Design review of a minibinder against a DUF86 domain-containing protein

The target, a DUF86 domain-containing protein from Aurantimonadaceae: MSPALGEEKLIDALIALHEAYLRCEQATEMTTLERLQVEPFSQLAISKGVEQVGEMSHRVLRKFPSFAAQYSTIPLRESFQLRNRISHGYETLDWNVIWRVATRSVPEFRRQLEPILREAGEDVP

The starting binder: MDIEAVFDELEELYEAAEGSNEKFNEYLKRMFEAEDEVEADAKRIARTMSPEEAEEVLREQLREVEKYAEKLPAAVALARSKIQDAIDEVRQ

The two are predicted to dock like this:
């Protein structure tokens, strides 16, 4: 019997994470911090963007623990922890913190991930 | 700035945040405060020292921050970015 392991390659998981970062950043272009404080549509859009970052981070962390250990400066565990808190409801969120994550932290994490994708010789944006 | 004192505090907050949304929010707020403090200190160094002295001090701060990369990767990534920006500025 062939190995029963999944066929997802590390590079495909990293591409998915990179896309999650990019989509989260793109969502921030559709609103402002002021609207995020009061507008449910903005709250849903930004929260979903951050949640997807956390989900893709968790997938990398679980399936590729050696990569996670080697590139520990990519905050996979911390991104998943934030996603878990968002999924328990928006009423406990500090929108100033979430906005800072989406507009400043996520772009920096994407920038750090891109050389790793380039080194692997895959589609690097 | 005392990088070790700030990041030791962040580490304590991060560990205390396990299982608590309120404490996790506190950790994130302090992490962003630390990012701002690092940025302000790096800009002060770049503004007030010769380029050679500033780069030396900034690279030492970078080495100090990197000591925390395994445990606090997000905090380190943010701080590293601000210190590197200042290094790039003094090398212009």
């Amino acid at each position: 019997m062939s190995p029963a392991l999944g066929e997802e390659k590390l590079i495909d998981a990293l591409i998915a994470l990179h896309e999650a970062y990019l989509r989260c950043e793109q969502a921030t272009e559709m609103t402002t911090l002021e609207r995020l404080q009061v507008e449910p549509f903005s709250q849903l859009a930004i929260s979903k963007g951050v949640e997807q970052v956390g989900e893709m981070s968790h997938r990398v962390l679980r399936k590729f623990p050696s990569f996670a250990a080697q590139y520990s400066t990519i905050p996979l565990r911390e991104s998943f922890q934030l996603r878990n808190r968002i999924s328990h409801g928006y009423e406990t969120l500090d929108w100033n913190v979430i906005w800072r994550v989406a507009t400043r932290s996520v772009p920096e994490f994407r920038r750090q991930l891109e050389p790793i994708l380039r080194e692997a010789g895959e589609d690097v944006p | 700035m005392d990088i070790e004192a700030v990041f030791d505090e962040l580490e304590e907050l991060y560990e205390a945040a396990e299982g608590s949304n309120e404490k996790f929010n506190e950790y994130l707020k302090r992490m962003f405060e630390a990012e701002d403090e690092v940025e302000a200190d790096a800009k002060r160094i770049a503004r007030t020292m010769s380029p050679e002295e500033a780069e030396e001090v900034l690279r030492e701060q970078l080495r100090e921050v990197e000591k925390y990369a395994e445990k606090l990767p997000a905090a380190v990534a943010l701080a590293r970015s601000k210190i590197q920006d200042a290094i790039d500025e003094v090398r212009q």

All structures and binding effects described here were computed, and none was measured.

The first trial combined D41E and S81A. Binder D41, in helix 2, had no steady target contact, while S81, in helix 4, lay against target E108 and hydrogen-bonded to it. Binding with the pair was predicted to hold, and the starting design remained the parent sequence. E41 made no lasting contact either, and A81 still rested on E108, which suggested that the serine's hydrogen bond was dispensable.

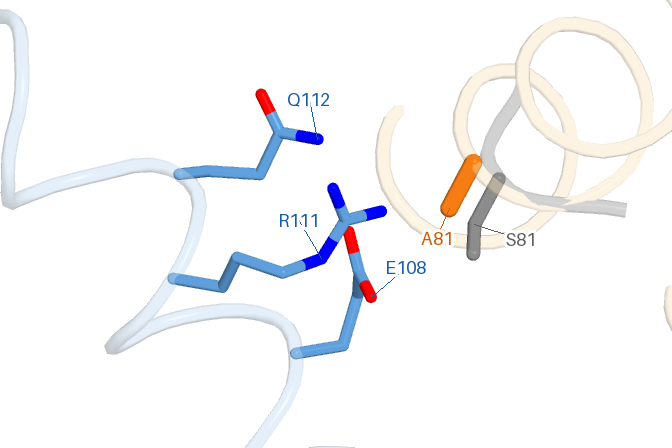
S81A near target E108, R111 and Q112, with the old side chain gray, the new one orange and target residues blue. Throughout, dashed lines are the polar contacts of just the one model drawn; the description keeps to bonds found in a majority of the models.

Next came A74I. Binder A74, in helix 4, sat against target P75, and its backbone hydrogen-bonded to target E78. Relative to the parent sequence, the edit was predicted to be detrimental to binding, and it was dropped. The variant could not be placed reliably on the target. Isoleucine probably needed more room than this close approach of the backbone allowed.

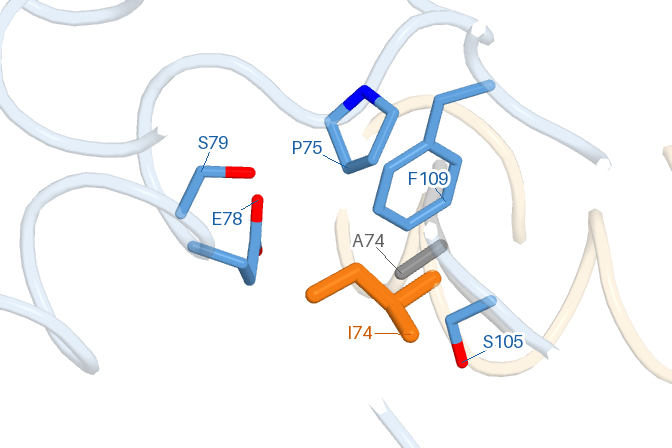
A74I with target P75, E78, S79, S105 and F109.

D36A removed a carboxylate in binder helix 2 that formed a salt bridge with target R100. Binding-wise, the variant was computed to be impaired, and it was set aside. No dependable complex emerged. Alanine cannot pair with arginine, so the lost charge was a plausible cause.

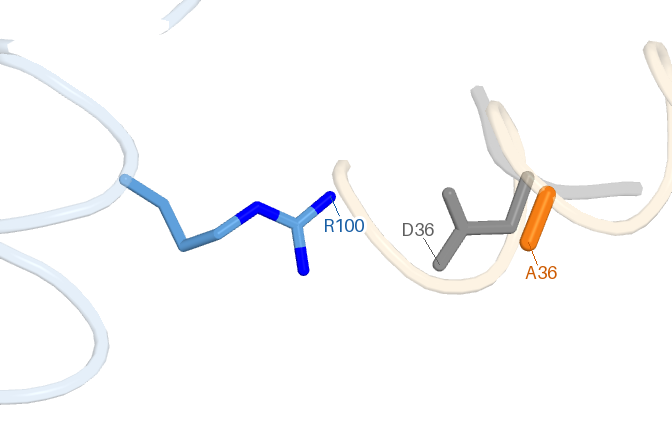
D36A beside target R100.

The fourth trial paired E35D, which shortened another binder acid bridging to target R100, with A74V, at the alanine beside target P75 and E78. The predicted consequence was weakened binding, and the parent sequence stayed. The binding mode was uncertain. Valine branches near the backbone as isoleucine does and may have crowded the same spot, but this trial could not separate the edits.

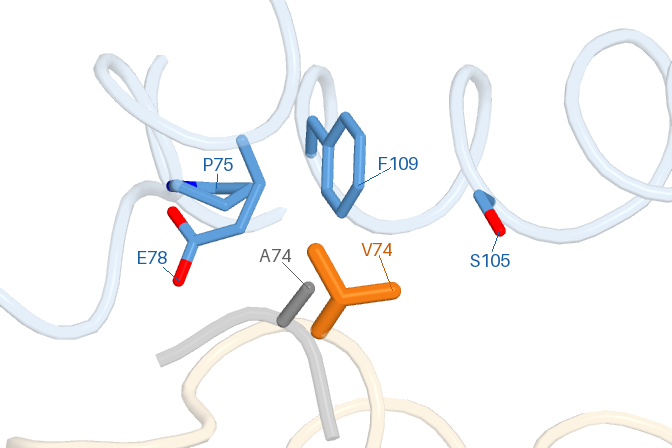
A74V with target P75, E78, S105 and F109.

E35D was then tried alone, again at the glutamate paired with target R100. By prediction, it left the binder binding the target far more tightly, and the variant became the parent sequence. D35 formed its salt bridge with target R104 instead, and binder D36 also traded R100 for R104. Binder F32 and L78 gained packing against R104, and binder A74 against target F109, while binder R80 left target T73. The shorter acid seemed to favor an arrangement with acids and nonpolar side chains gathered around one arginine. The result also pointed to A74V as the liability in the previous trial.

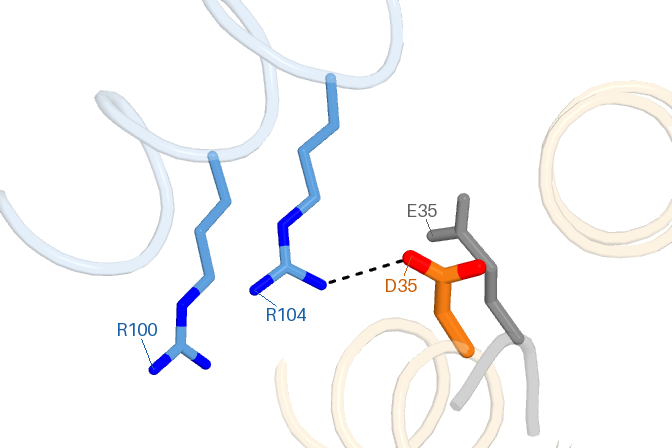
E35D with target R100 and R104.

G19D and S81I were tested together. Binder G19, in the loop between helices 1 and 2, had no steady target contact, and S81 hydrogen-bonded to target E108. With both installed, the design was expected to prove a far inferior binder, and neither was kept. Its position on the target was unresolved. Isoleucine may have been too bulky beside E108, or the loop may have needed glycine's flexibility.

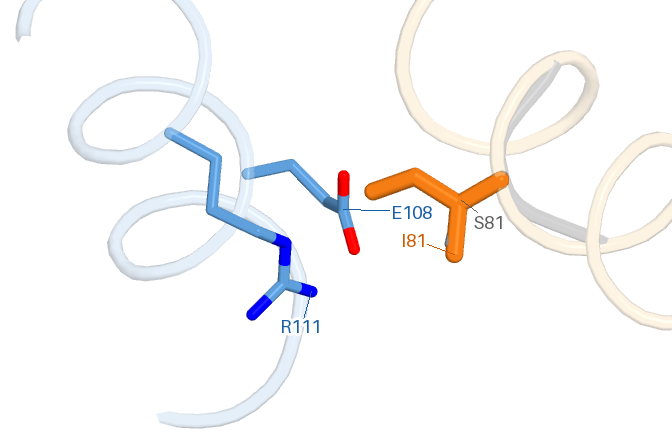
S81I overlaid on the parent's pose, with target E108 and R111.

D36E lengthened the binder aspartate that now paired with target R104. Binding with this edit was predicted to worsen sharply, and it was discarded. The variant had no trustworthy pose, although its charge was unchanged. Taken with D36A, this suggested that the position needed both a carboxylate and the short reach of aspartate.

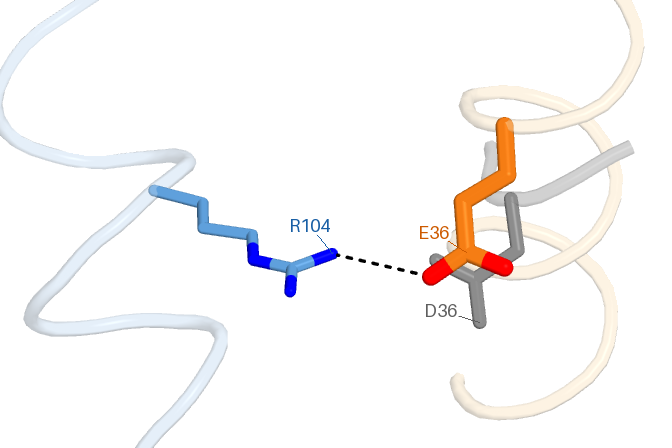
D36E beside target R104.

The eighth trial made A77T and S81A in binder helix 4. A77 only grazed target E108 and Q112, and S81 hydrogen-bonded to E108. The pair was computed to be beneficial for binding relative to the parent sequence, and both edits were carried forward. T77 packed against target E108 and F109 and hydrogen-bonded to Q112, while A81 rested on E108. Threonine offers a methyl group and a hydroxyl, which suit such a mixed surface. Its new contacts were a plausible source of the gain, though it was never tested alone.

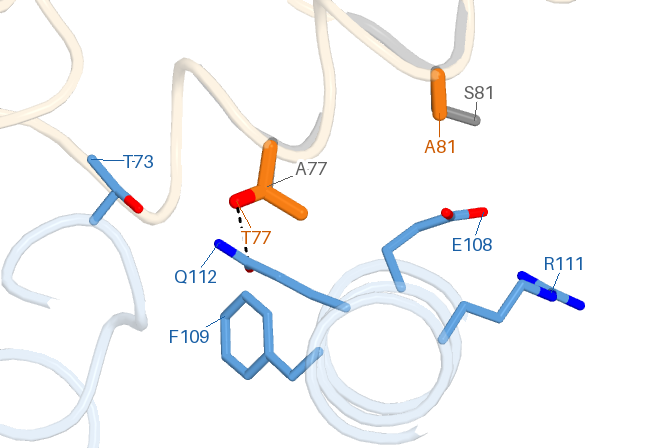
A77T and S81A with target T73, E108, F109, R111 and Q112.

V38T, in binder helix 2, was combined with Q84N, in helix 4. Neither original residue touched the target steadily. In terms of predicted binding, the variant was severely impaired, and it was dropped. No reliable complex was obtained, and the contacts did not explain why. Threonine and asparagine are both rather poor helix formers, so an effect on the binder's own fold was possible.

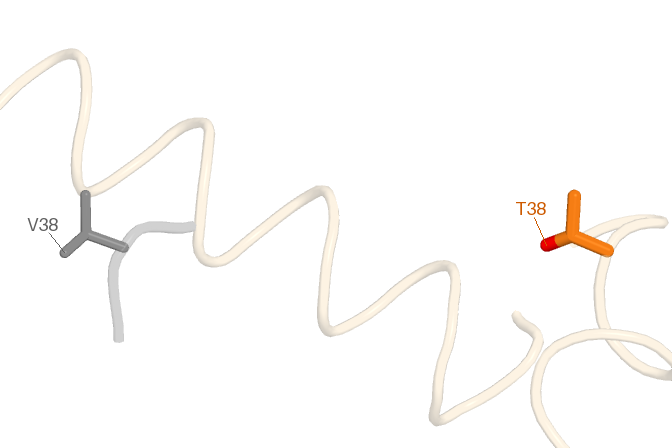
V38T overlaid on the parent's pose, with no target residue close enough to draw.

F24E and L28A altered neighboring turns of binder helix 2. F24 lay across target Q81, L82 and R85, and L28 against target V97. The computed consequence was greatly weakened binding, so the parent sequence was retained. The variant found no convincing placement. Together the edits stripped away much nonpolar surface and put a charge near target L82, and either change could have been costly.

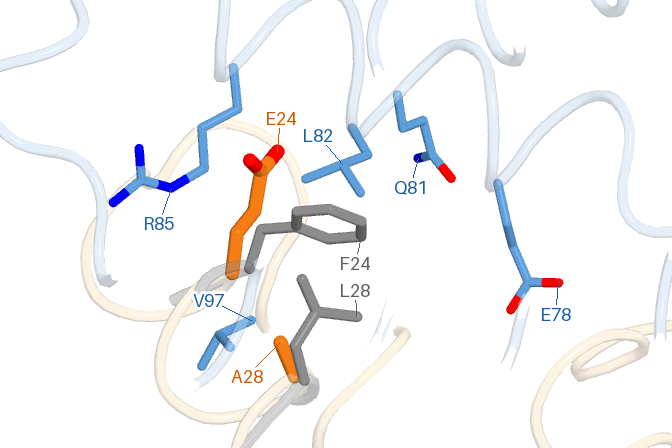
F24E and L28A overlaid on the parent's pose, with target E78, Q81, L82, R85 and V97.

The next trial made F32T and K82E. Binder F32, in helix 2, packed against target R100, V101 and R104, whereas K82, in helix 4, had no steady contact. The edits were predicted to leave the binder binding far less tightly, and they were rejected. The pose shifted, and T32 made only a backbone hydrogen bond to R100. Binder E82 gained a salt bridge to R104, binder D35 and D36 bridged to R100, and binder T77 met target S105. Meanwhile D36 lost R104, and binder K29 lost its salt bridge to target D94 and its packing on V97. The new charge pairs apparently could not replace the aromatic packing, although E82 may itself have helped displace the binder.

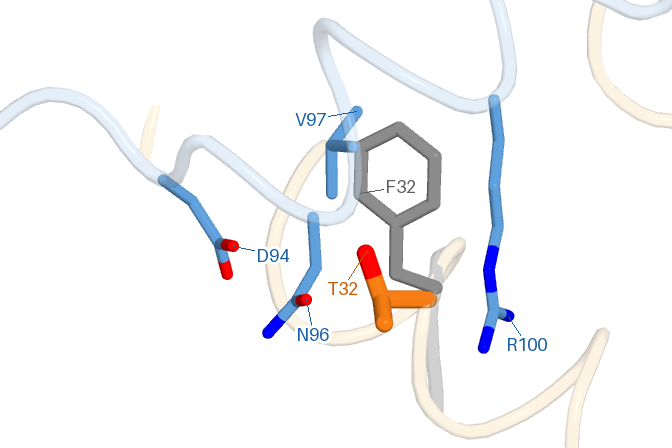
F32T with target D94, N96, V97 and R100, the old binder overlaid on the new pose.

F24A was paired with R80M. Binder F24 covered target Q81, L82 and R85, and R80, in helix 4, just brushed target Q112. With these edits installed, the design was modelled as a much poorer binder, and it was not kept. A24 reached only R85, and M80 grazed target T73. As the pose moved, binder T77 lost its hydrogen bond to Q112 and binder L78 its packing on target R104. Both trials that removed F24 fared badly, consistent with the ring being an anchor, though each included a second edit.

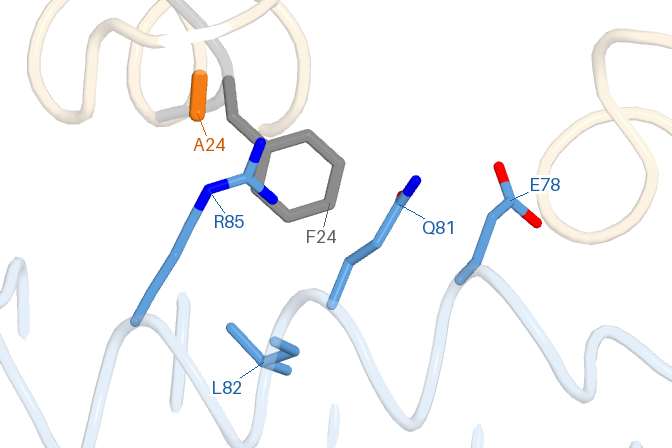
F24A with target E78, Q81, L82 and R85.

S20D, in the loop after binder helix 1, came with D85K, in helix 4. Neither residue had a steady target contact in the parent sequence. Binding with the pair was predicted to improve, and both edits were adopted. The new side chains made no steady contacts either, so the interface offered no explanation. Aspartate can cap the start of a helix and might have steadied helix 2, but neither edit could be credited alone.

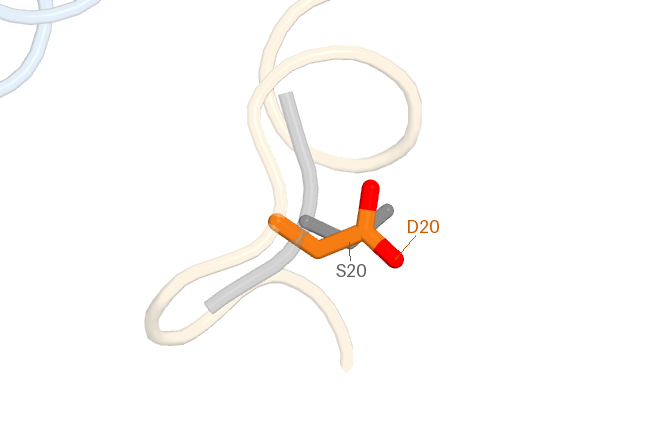
S20D, with no target residue near enough to show.

Y27F and L28V followed in binder helix 2, where Y27 hydrogen-bonded to target E78 and L28 packed on target V97. Relative to the parent sequence, the pair was expected to be highly detrimental to binding, and it was dropped. F27, lacking the hydroxyl, had no steady contact, while V28 still touched V97. Binder A17 and N21 gained hydrogen bonds to target R85, and N21 moved its packing from R85 to target T92, but binder Y14 and F24 no longer packed on target Q81. The missing bond to E78 was a plausible cause, though the shorter valine may also have changed how the helix sat.

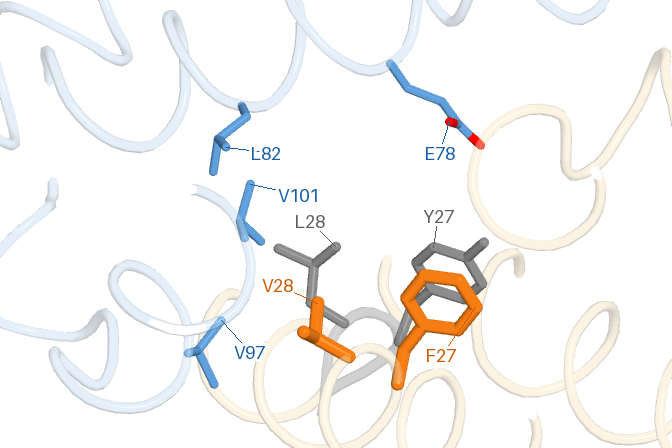
Y27F and L28V with target E78, L82, V97 and V101.

E70D shortened a glutamate in binder helix 3 that only skimmed target S72, T73 and R77. Binding-wise, the variant was predicted to be improved, and it became the parent sequence. D70 hydrogen-bonded to S72, and binder N21 gained a backbone hydrogen bond to target R85. The shorter, less flexible side chain probably held its carboxylate better placed for the serine in this target loop.

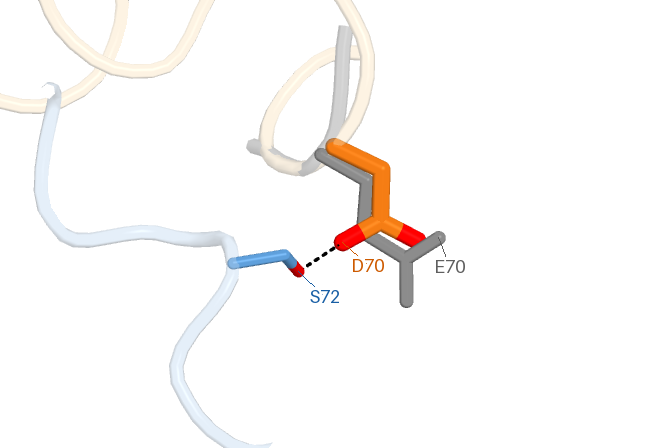
E70D beside target S72.

N21S and A74L were made together. Binder N21, in helix 2, lay against target R85 and shared a backbone hydrogen bond with it. Binder A74 packed on target P75 and F109, with its backbone bonded to target E78. The expected consequence was much weaker binding, and the edits were discarded. No credible pose was found. Leucine fared poorly here as isoleucine and valine had, which suggested a limit on size rather than on branching near the backbone, though N21S may have contributed.

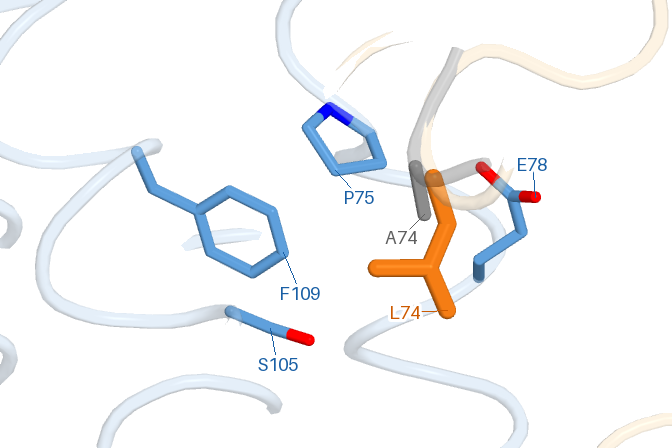
A74L with target P75, E78, S105 and F109.

D35H replaced the binder aspartate that formed a salt bridge with target R104. The edit was computed to leave the binder holding the target far less tightly, and the parent sequence stood. The complex could not be modelled with confidence. Histidine is bulkier and lacks the negative charge, so together with the earlier glutamate it pointed to a need for a short acid here.

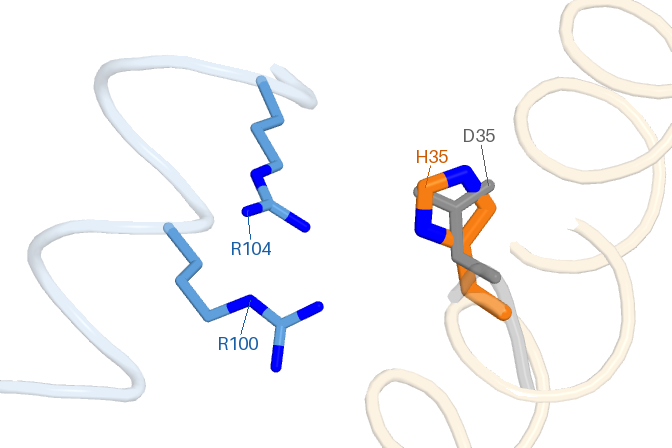
D35H with target R100 and R104.

The best design carried S20D, E35D, E70D, A77T, S81A and D85K. It was predicted to bind far better than the starting design, with a confidently modelled interface.

Its sequence: MDIEAVFDELEELYEAAEGDNEKFNEYLKRMFEADDEVEADAKRIARTMSPEEAEEVLREQLREVEKYADKLPAAVTLARAKIQKAIDEVRQ

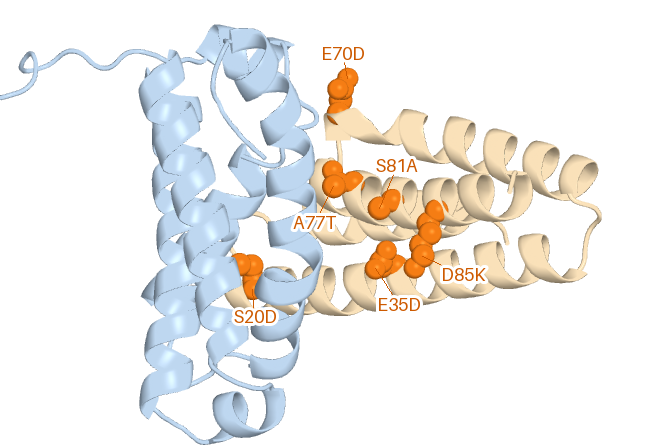
The final complex, with the target pale blue, the binder pale orange and the side chains that differ from the start as orange spheres.

The predictions favored a binder organized around target R104, with aspartates at binder positions 35 and 36 and with binder F32 and L78 packed against the arginine. Glutamate at either acidic position was poorer, as were histidine at 35 and alanine at 36. Along binder helix 2, they favored keeping the large nonpolar side chains: F24 against target Q81 and L82, L28 against V97, and F32 against R100 and V101. Binder Y27, bonded to target E78, also appeared worth preserving, although the evidence for all these residues came from paired edits. Binder N21 on target R85 was retained, and binder Y14 on target E78 and Q81 and binder K29 on target D94 persisted without being tested.

On the other side of the interface, the predictions favored compact residues. Beside binder P73, position 74 did best as alanine against target P75 and F109, and every larger replacement tried was in a poorer variant. Threonine at binder 77 suited target F109 and Q112, alanine or serine at 81 suited target E108, and aspartate at 70 suited target S72. The changes to avoid were added bulk at 74 and possibly 81, loss of the helix 2 aromatics, and any assumption that a conservative edit away from the interface would be harmless.